# An antibody Fv against a helical face of a DUF3718 protein

The starting design is an antibody Fv that sits across several helices of its target, a DUF3718 domain-containing protein from Gammaproteobacteria. All the structures here, and every gain, loss or lack of change, are estimated by computation rather than measured.

Target: MKAKNSKLSTTFKSALFSVVAMSAISFSNVTQANDVERLVASLCEAAKSDDRSGMRKKLKSAKLRLRNIYDGIHCGPMGSLLRVATKSGSIEAATFIATKIGKKNLAAAESDGKTIVQYTEELVAAGDSSKQAFVDLYNSKL

Starting design: VH: QVQLVQSGAEVKKPGASVKVSCKASGYKDGFYFLHWVRQAPGQGLEWMGYIFLGSDITKYNEKFRGKATMTSDTSASTAYMELSSLRSDDTAVYYCARIDDDPPYFHYWGQGTTVTVSS VL: DIVMTQSPSTLSASVGDRVTITCKASQDIGDELAWYQQKPGKAPKLLISDADTLESGVPSRFSGSGSGTEFTLTISSLQPDDFATYFCQQSDSTLITFGQGTKLEIK

Here is the predicted structure of the unmutated complex.
Amino acid sequence: MKAKNSKLSTTFKSALFSVVAMSAISFSNVTQANDVERLVASLCEAAKSDDRSGMRKKLKSAKLRLRNIYDGIHCGPMGSLLRVATKSGSIEAATFIATKIGKKNLAAAESDGKTIVQYTEELVAAGDSSKQAFVDLYNSKL
Amino acid sequence: QVQLVQSGAEVKKPGASVKVSCKASGYKDGFYFLHWVRQAPGQGLEWMGYIFLGSDITKYNEKFRGKATMTSDTSASTAYMELSSLRSDDTAVYYCARIDDDPPYFHYWGQGTTVTVSS
Amino acid sequence: DIVMTQSPSTLSASVGDRVTITCKASQDIGDELAWYQQKPGKAPKLLISDADTLESGVPSRFSGSGSGTEFTLTISSLQPDDFATYFCQQSDSTLITFGQGTKLEIK
Repeated sequence: MKAKNSKLSTTFKSALFSVVAMSAISFSNVTQANDVERLVASLCEAAKSDDRSGMRKKLKSAKLRLRNIYDGIHCGPMGSLLRVATKSGSIEAATFIATKIGKKNLAAAESDGKTIVQYTEELVAAGDSSKQAFVDLYNSKL
Repeated sequence: QVQLVQSGAEVKKPGASVKVSCKASGYKDGFYFLHWVRQAPGQGLEWMGYIFLGSDITKYNEKFRGKATMTSDTSASTAYMELSSLRSDDTAVYYCARIDDDPPYFHYWGQGTTVTVSS
Repeated sequence: DIVMTQSPSTLSASVGDRVTITCKASQDIGDELAWYQQKPGKAPKLLISDADTLESGVPSRFSGSGSGTEFTLTISSLQPDDFATYFCQQSDSTLITFGQGTKLEIK
């Protein structure tokens, strides 16, 4: 797929996703956009609900390795896949994601310039001590 | 050489409680899911739940919620499972087990702790 | 809950036999299935992960196959050390479940 797929991987506000999908794009392009958008939405939901096995199955069915697509997955206002898992307390999903994306993705600054470790440390500092386990998890994979 | 060493056999009366321990050794990085699995005499294996060592993050098989309480002591590299209000059908061998990585397959097992509940 | 059903419950066989144990899942679990061997008084030992991946140190006479809802463990030429109880385990659900076991006995 060409540069058009970057529109689906960029950060969209919820209202804007619907508008983009309804533009004068050909039926074939709309169908492909919906398939990718549906996959991303399902991965984000799996991370939110701590559905490790569902996430693994969807990636296998799509023949995708999470390492190759992680930086293009955006879960709307919740951010990256790991940020969703962290915020939702999804320890099984977070362990799966952190293991599968590799050290480079795990260490990388995300769209706001913060790594997942820095983001999670800020949650702990803001009073959510339950997120210390996620800080420790991510450091153990680096 | 990862090892999980469990506390010794226990004989208890109905209504009592028991606390089984599982000490991990041979680990360098320290943060793992530790699972508990039971096996009643002559029966199969039954998953009870896990604790993420070094935290209070737990997940229970609902069958054992209220019966089992899982805790850990990170400084001792030890997980605990307390069984309360013991009944004769709690008689079993209780194993701790650890996954290596995803998916959760149990690569490492403790030797088992036999808990016998009899009047 | 995902129910794992093994067959047969008991299997009598002789040294040198080829034996096959089956495990059926109540729903599609992909390849997220493991096989364990357990000898009396001992903890289970992981033999096969991801339906068909032989664990380090496990003899090559053991093999696994299957996906979705039906899985098999095969021992190509039974050895005296192989008489034990075998369990399958699914990891597709956050509620881990085991099959009821297959006792492999000497004939």

Numbering is sequential along each chain. Binder residues carry VH or VL, and unprefixed residues belong to the target.

VH Phe33, VH Phe52 and VH Ile57 gather around Ile91, while VH Tyr50 hydrogen-bonds to Glu92. The light chain presents acidic side chains to a basic helix bearing Arg52, Arg56, Lys57 and Lys60. CDR-H3 reaches that helix too, along with Phe96 and Lys141. Each round modifies the incumbent, the best design so far.

## CDR-H2, CDR-H1 and the target's C-terminal helix

Round 1 makes the substitutions VH Y50R/K59S/P104T. VH Tyr50 lies against Glu92 and hydrogen-bonds to it, VH Lys59 grazes the same glutamate, and VH Pro104 just reaches Arg52. The combination is predicted to be severely damaging. The variant cannot be placed reliably on the target, so its contacts are unknown, and no single substitution can be blamed.

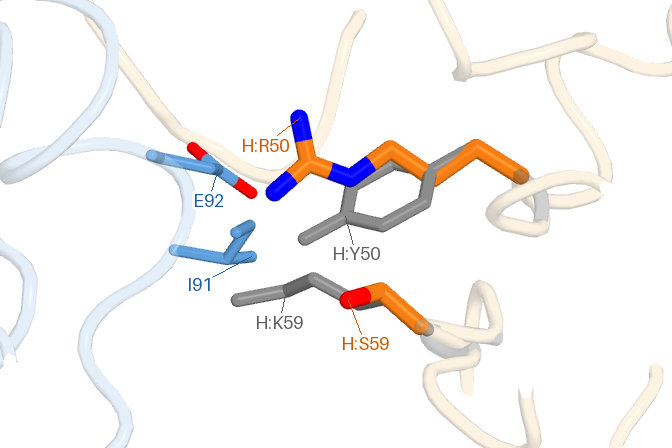
VH Y50R/K59S is overlaid on the earlier pose near Ile91 and Glu92, with old side chains gray, new ones orange and target residues blue. In every panel, a dashed line is a polar contact in that particular model; the discussion ignores those that don't recur across predictions.

In round 2, VH F33W enlarges a ring that rests on Ile91, Glu92 and Thr95. Predicted affinity falls. The tryptophan keeps Ile91 and Thr95 but trades Glu92 for Leu137, and VH Phe52 loses Ile91. The larger ring probably disturbs the way its neighbours share this patch.

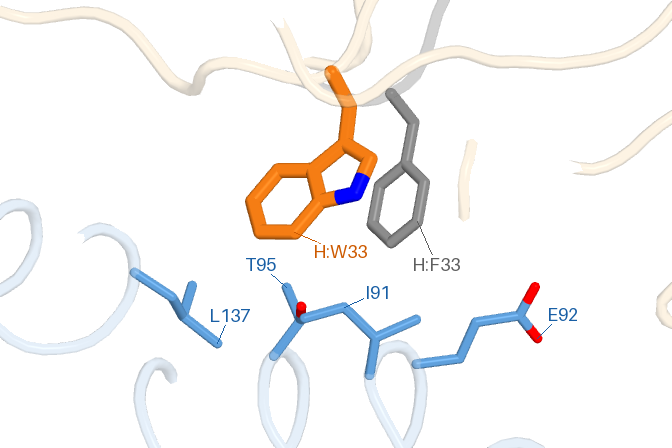
VH F33W is shown with Ile91, Glu92, Thr95 and Leu137.

Round 3, VH F31S, removes a ring lying against Asp136. The change is expected to enhance affinity and is carried forward. The serine makes no lasting target contact, while VH Tyr32 takes over at Asp136. A small polar residue may suit this charged edge better than a hydrophobic ring does.

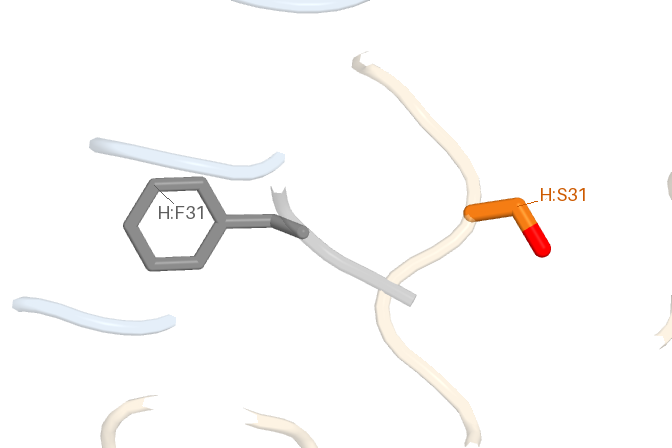
VH F31S is shown with the old binder overlaid on the new pose and no target residue near enough to draw.

Round 4 introduces VH G30L where glycine only brushes Ser140 and Lys141. It is predicted to be advantageous and joins the incumbent. The leucine has no steady partner on the target, and VH Tyr32 leaves Asp136, so the contacts do not explain the gain.

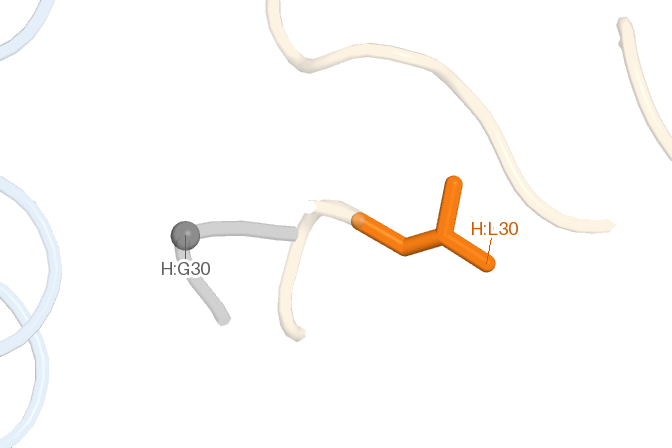
VH G30L appears with the old binder overlaid on the new pose and no target residue in drawing range.

Round 5 pairs VH Y32H with VL T94S. The tyrosine now rests on Ser140, and the threonine has no persistent target contact. Predicted affinity rises, and both substitutions are kept. The histidine lightly touches Asp136, Leu137 and Ser140, and the serine grazes Glu92. Such faint contacts offer no clear cause, and neither change can be credited alone.

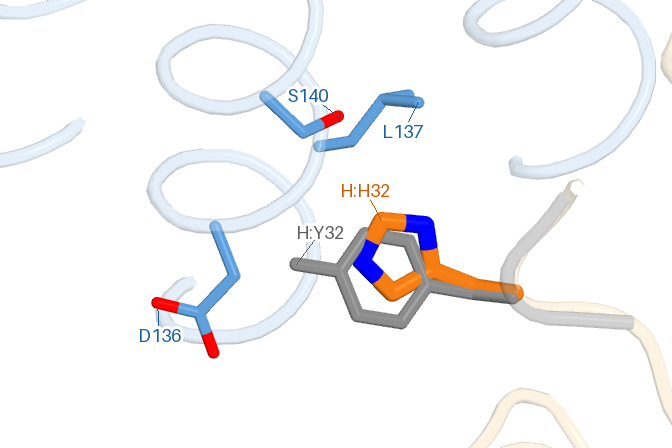
VH Y32H is shown beside Asp136, Leu137 and Ser140.

## CDR-H3 and its neighbours

Round 6, VH P103G, replaces a proline that leans on Arg56. The substitution is predicted to be tolerated, with no clear benefit, so the incumbent stays. The glycine loses contact, and VH Asp102 gives up both Phe96 and its salt bridge to Arg52. New contacts may compensate: VH Pro104 settles against Arg52, VL Glu32 meets Ser53, and VL Asp92 adds a hydrogen bond to that serine.

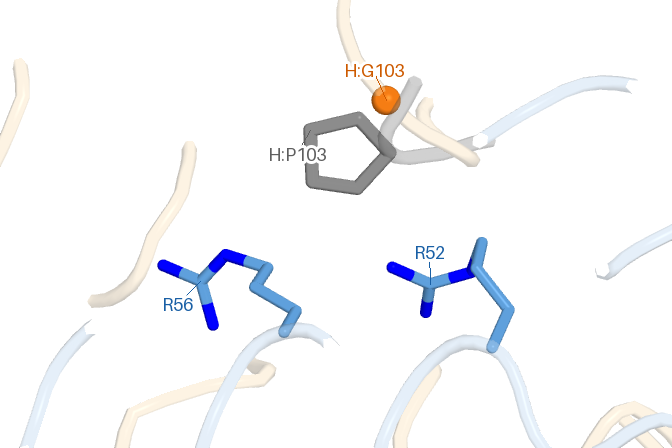
VH P103G is shown with Arg52 and Arg56.

Round 7 tries VH F52L/P104F. VH Phe52 covers Ile91, Ala133 and Leu137 in the incumbent, whereas VH Pro104 scarcely reaches Arg52. Predicted affinity falls sharply. The leucine retains only Ile91, the new phenylalanine presses on Arg52 and Glu92, and VL Glu32 gains a hydrogen bond to Ser53. Reduced nonpolar coverage, loss of proline's backbone restraint, or both could be responsible.

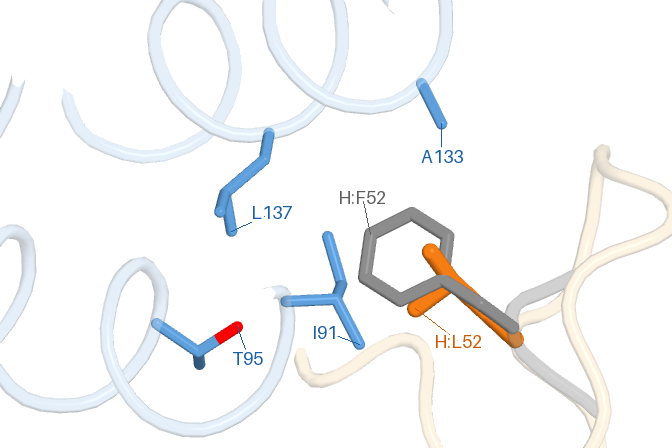
VH F52L is shown with Ile91, Thr95, Ala133 and Leu137.

In round 8, VL D92V replaces an aspartate that pairs with Lys57 and makes a backbone hydrogen bond with Ser53. Predicted affinity is essentially unchanged, and the variant is not adopted. Valine keeps the hydrogen bond and nestles against Ser53, while VL Asp28 picks up the salt bridge to Lys57. That exchange probably makes the original charge dispensable.

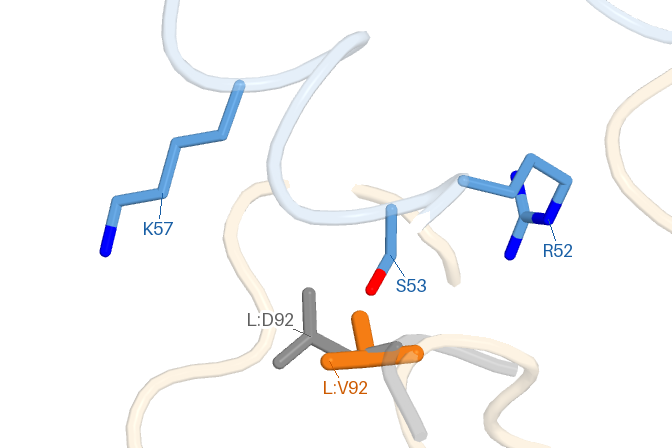
VL D92V is shown beside Arg52, Ser53 and Lys57.

Round 9 combines VH H32Q/P104E with VL S93T. All three old residues make only glancing contacts: the histidine with Asp136, Leu137 and Ser140, the proline with Arg52, and the serine with Ser53. Together the changes are expected to reduce affinity greatly. The glutamine has no steady contact, the threonine still grazes Ser53, and the glutamate forms a salt bridge to Arg52. Meanwhile VH Asp102 loses its own bridge and its contact with Phe96, and VH Pro103 leaves Arg56. The new ion pair may come at the expense of the loop's arrangement.

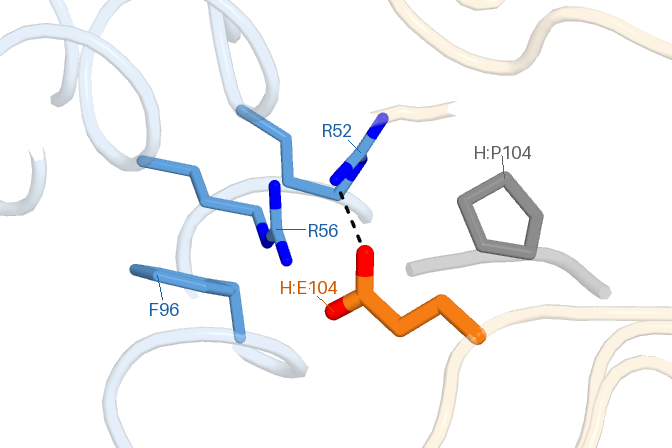
VH P104E is shown near Arg52, Arg56 and Phe96, with the old binder overlaid on the new pose.

Round 10, VH D101E, lengthens the acid that pairs with Lys141. It is predicted to be tolerated but does not displace the incumbent. The glutamate merely brushes Thr99 and Lys141, suggesting that this salt bridge contributes little, as is common for ion pairs exposed to water.

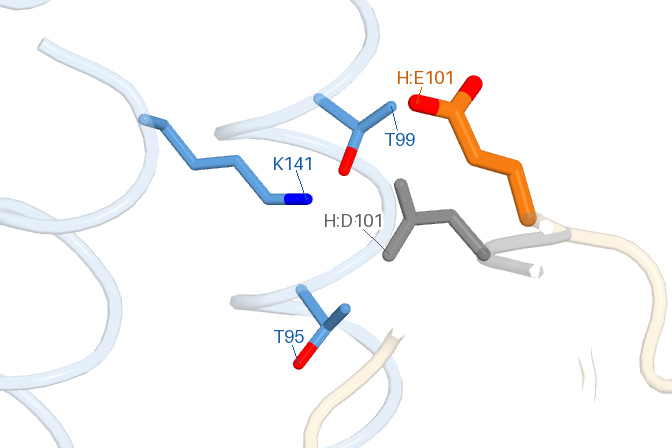
VH D101E is shown with Thr95, Thr99 and Lys141.

## The Ile91 to Phe96 surface and the basic helix

Round 11 applies VH F33T to the ring covering Ile91, Glu92 and Thr95. A large fall in predicted affinity follows. Threonine holds none of these contacts. VH Phe52 also loses Leu137 and VH Ile57 loses Ile91, although VH His32 gains Leu137. Since tryptophan also fares worse, phenylalanine seems to have the size that fills this space while supporting its neighbours.

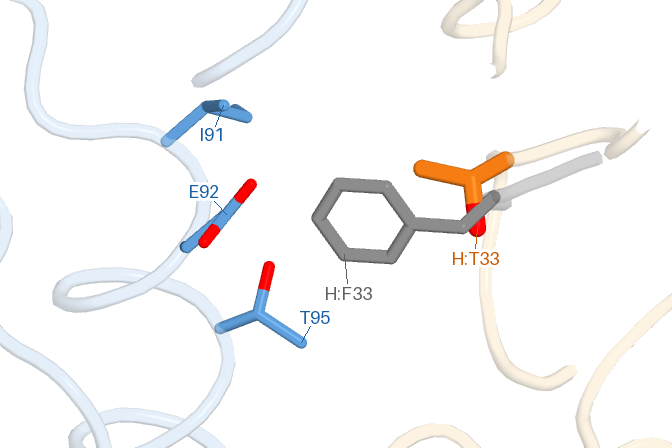
VH F33T is shown with Ile91, Glu92 and Thr95.

Round 12, VH F33L/P104F, changes that same ring and the proline at the fringe of Arg52. The pair is predicted to be highly damaging. Leucine makes no stable contact, the new phenylalanine again lies on Arg52 and Glu92, and VL Glu32 loses its bridge to Arg52. Hydrophobicity alone may be insufficient at VH position 33, though the two effects cannot be separated.

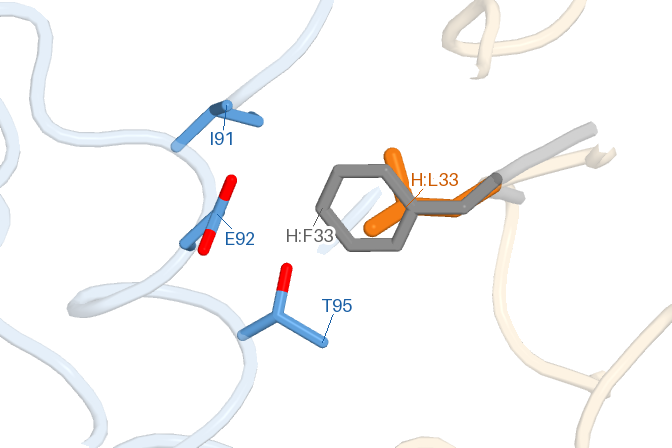
VH F33L is shown with Ile91, Glu92 and Thr95.

Round 13 brings together VH D102M and VL G30S/D92V. VH Asp102 pairs with Arg52 and touches Phe96, VL Gly30 has no steady contact, and VL Asp92 engages Ser53 and Lys57. The set is expected to enhance affinity, and this variant becomes the incumbent.

Methionine spreads across Arg52, Glu92, Thr95 and Phe96. The serine grazes Lys57, and the valine behaves as in round 8, with VL Asp28 again taking over the bridge. VH Asp101 gains a hydrogen bond to Thr99 and VH Pro103 meets Arg52, while VH Phe52 loses Leu137. Because VL D92V alone is neutral, broader packing by methionine is a plausible cause, but no variant isolates it.

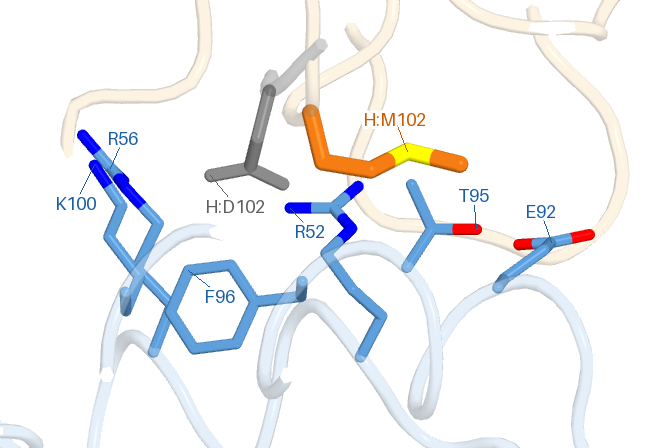
VH D102M is shown among Arg52, Arg56, Glu92, Thr95, Phe96 and Lys100.

Round 14, VL D28A/E32A, removes two carboxylates, the first paired with Lys57 and the second with Arg52 and Arg56. Predicted affinity falls steeply. VL Ala28 is out of steady contact, VL Ala32 only skims Arg56, and packing against Arg52 shifts from VH Pro103 to VH Pro104. Poorer charge complementarity is the likely reason, though each acid's share is unknown.

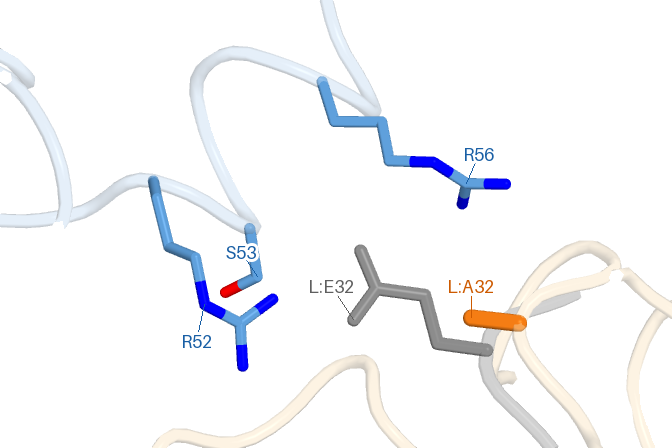
VL E32A is shown with Arg52, Ser53 and Arg56.

In round 15, VH M102W replaces the methionine spanning Arg52, Glu92, Thr95 and Phe96. This is expected to reduce affinity, so methionine stays. Tryptophan keeps all but Phe96, VH Phe33 loses Glu92, and VH His32 gains contact with Leu137 and a hydrogen bond to Ser140. A rigid indole probably follows this surface less well than a flexible chain.

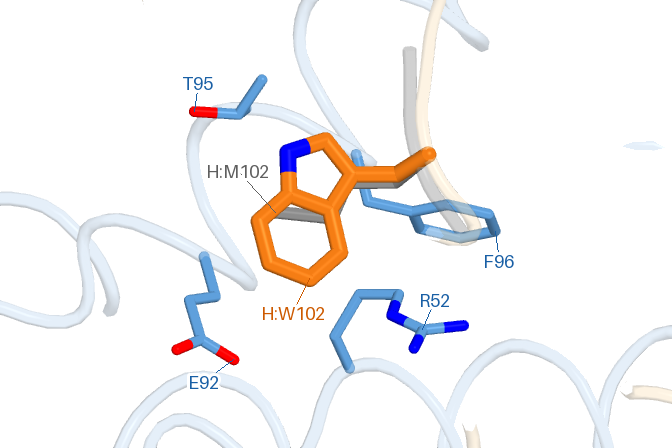
VH M102W is shown with Arg52, Glu92, Thr95 and Phe96.

## The interface as a whole

The best design comes from round 13, and its predicted affinity is far above that of the start. It carries VH G30L/F31S/Y32H/D102M and VL G30S/D92V/T94S.

Final design: VH: QVQLVQSGAEVKKPGASVKVSCKASGYKDLSHFLHWVRQAPGQGLEWMGYIFLGSDITKYNEKFRGKATMTSDTSASTAYMELSSLRSDDTAVYYCARIDDMPPYFHYWGQGTTVTVSS VL: DIVMTQSPSTLSASVGDRVTITCKASQDISDELAWYQQKPGKAPKLLISDADTLESGVPSRFSGSGSGTEFTLTISSLQPDDFATYFCQQSVSSLITFGQGTKLEIK

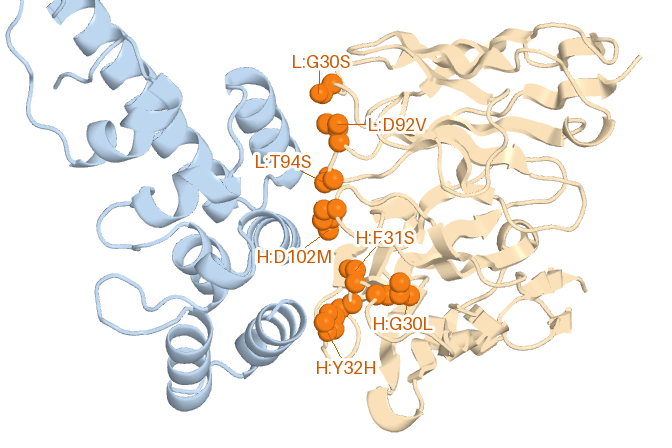
The final complex shows the target in pale blue, the binder in pale orange and the side chains that differ from the start as orange spheres.

The predictions favor closely fitted packing over Ile91, Glu92, Thr95 and Phe96. The clearest preferences are for phenylalanine at VH 33 and for methionine over tryptophan at VH 102. VH Phe52 and VH Ile57 complete the nonpolar cover, while VH Tyr50 and VH Lys59 give Glu92 a hydrogen bond and a countercharge, although none of these four is tested alone.

Along the basic helix, the favored design keeps acids at VL 28, 31, 32 and 50. VL 92 needs no charge when VL Asp28 can serve Lys57. At the rim, serine is preferred to phenylalanine at VH 31.

The predictions argue against resizing VH Phe33, putting a bulky ring at VH 102, or stripping the acids from VL 28 and 32 together. They also counsel keeping VH Pro104, since every variant that replaces it fares far worse, albeit always alongside other substitutions.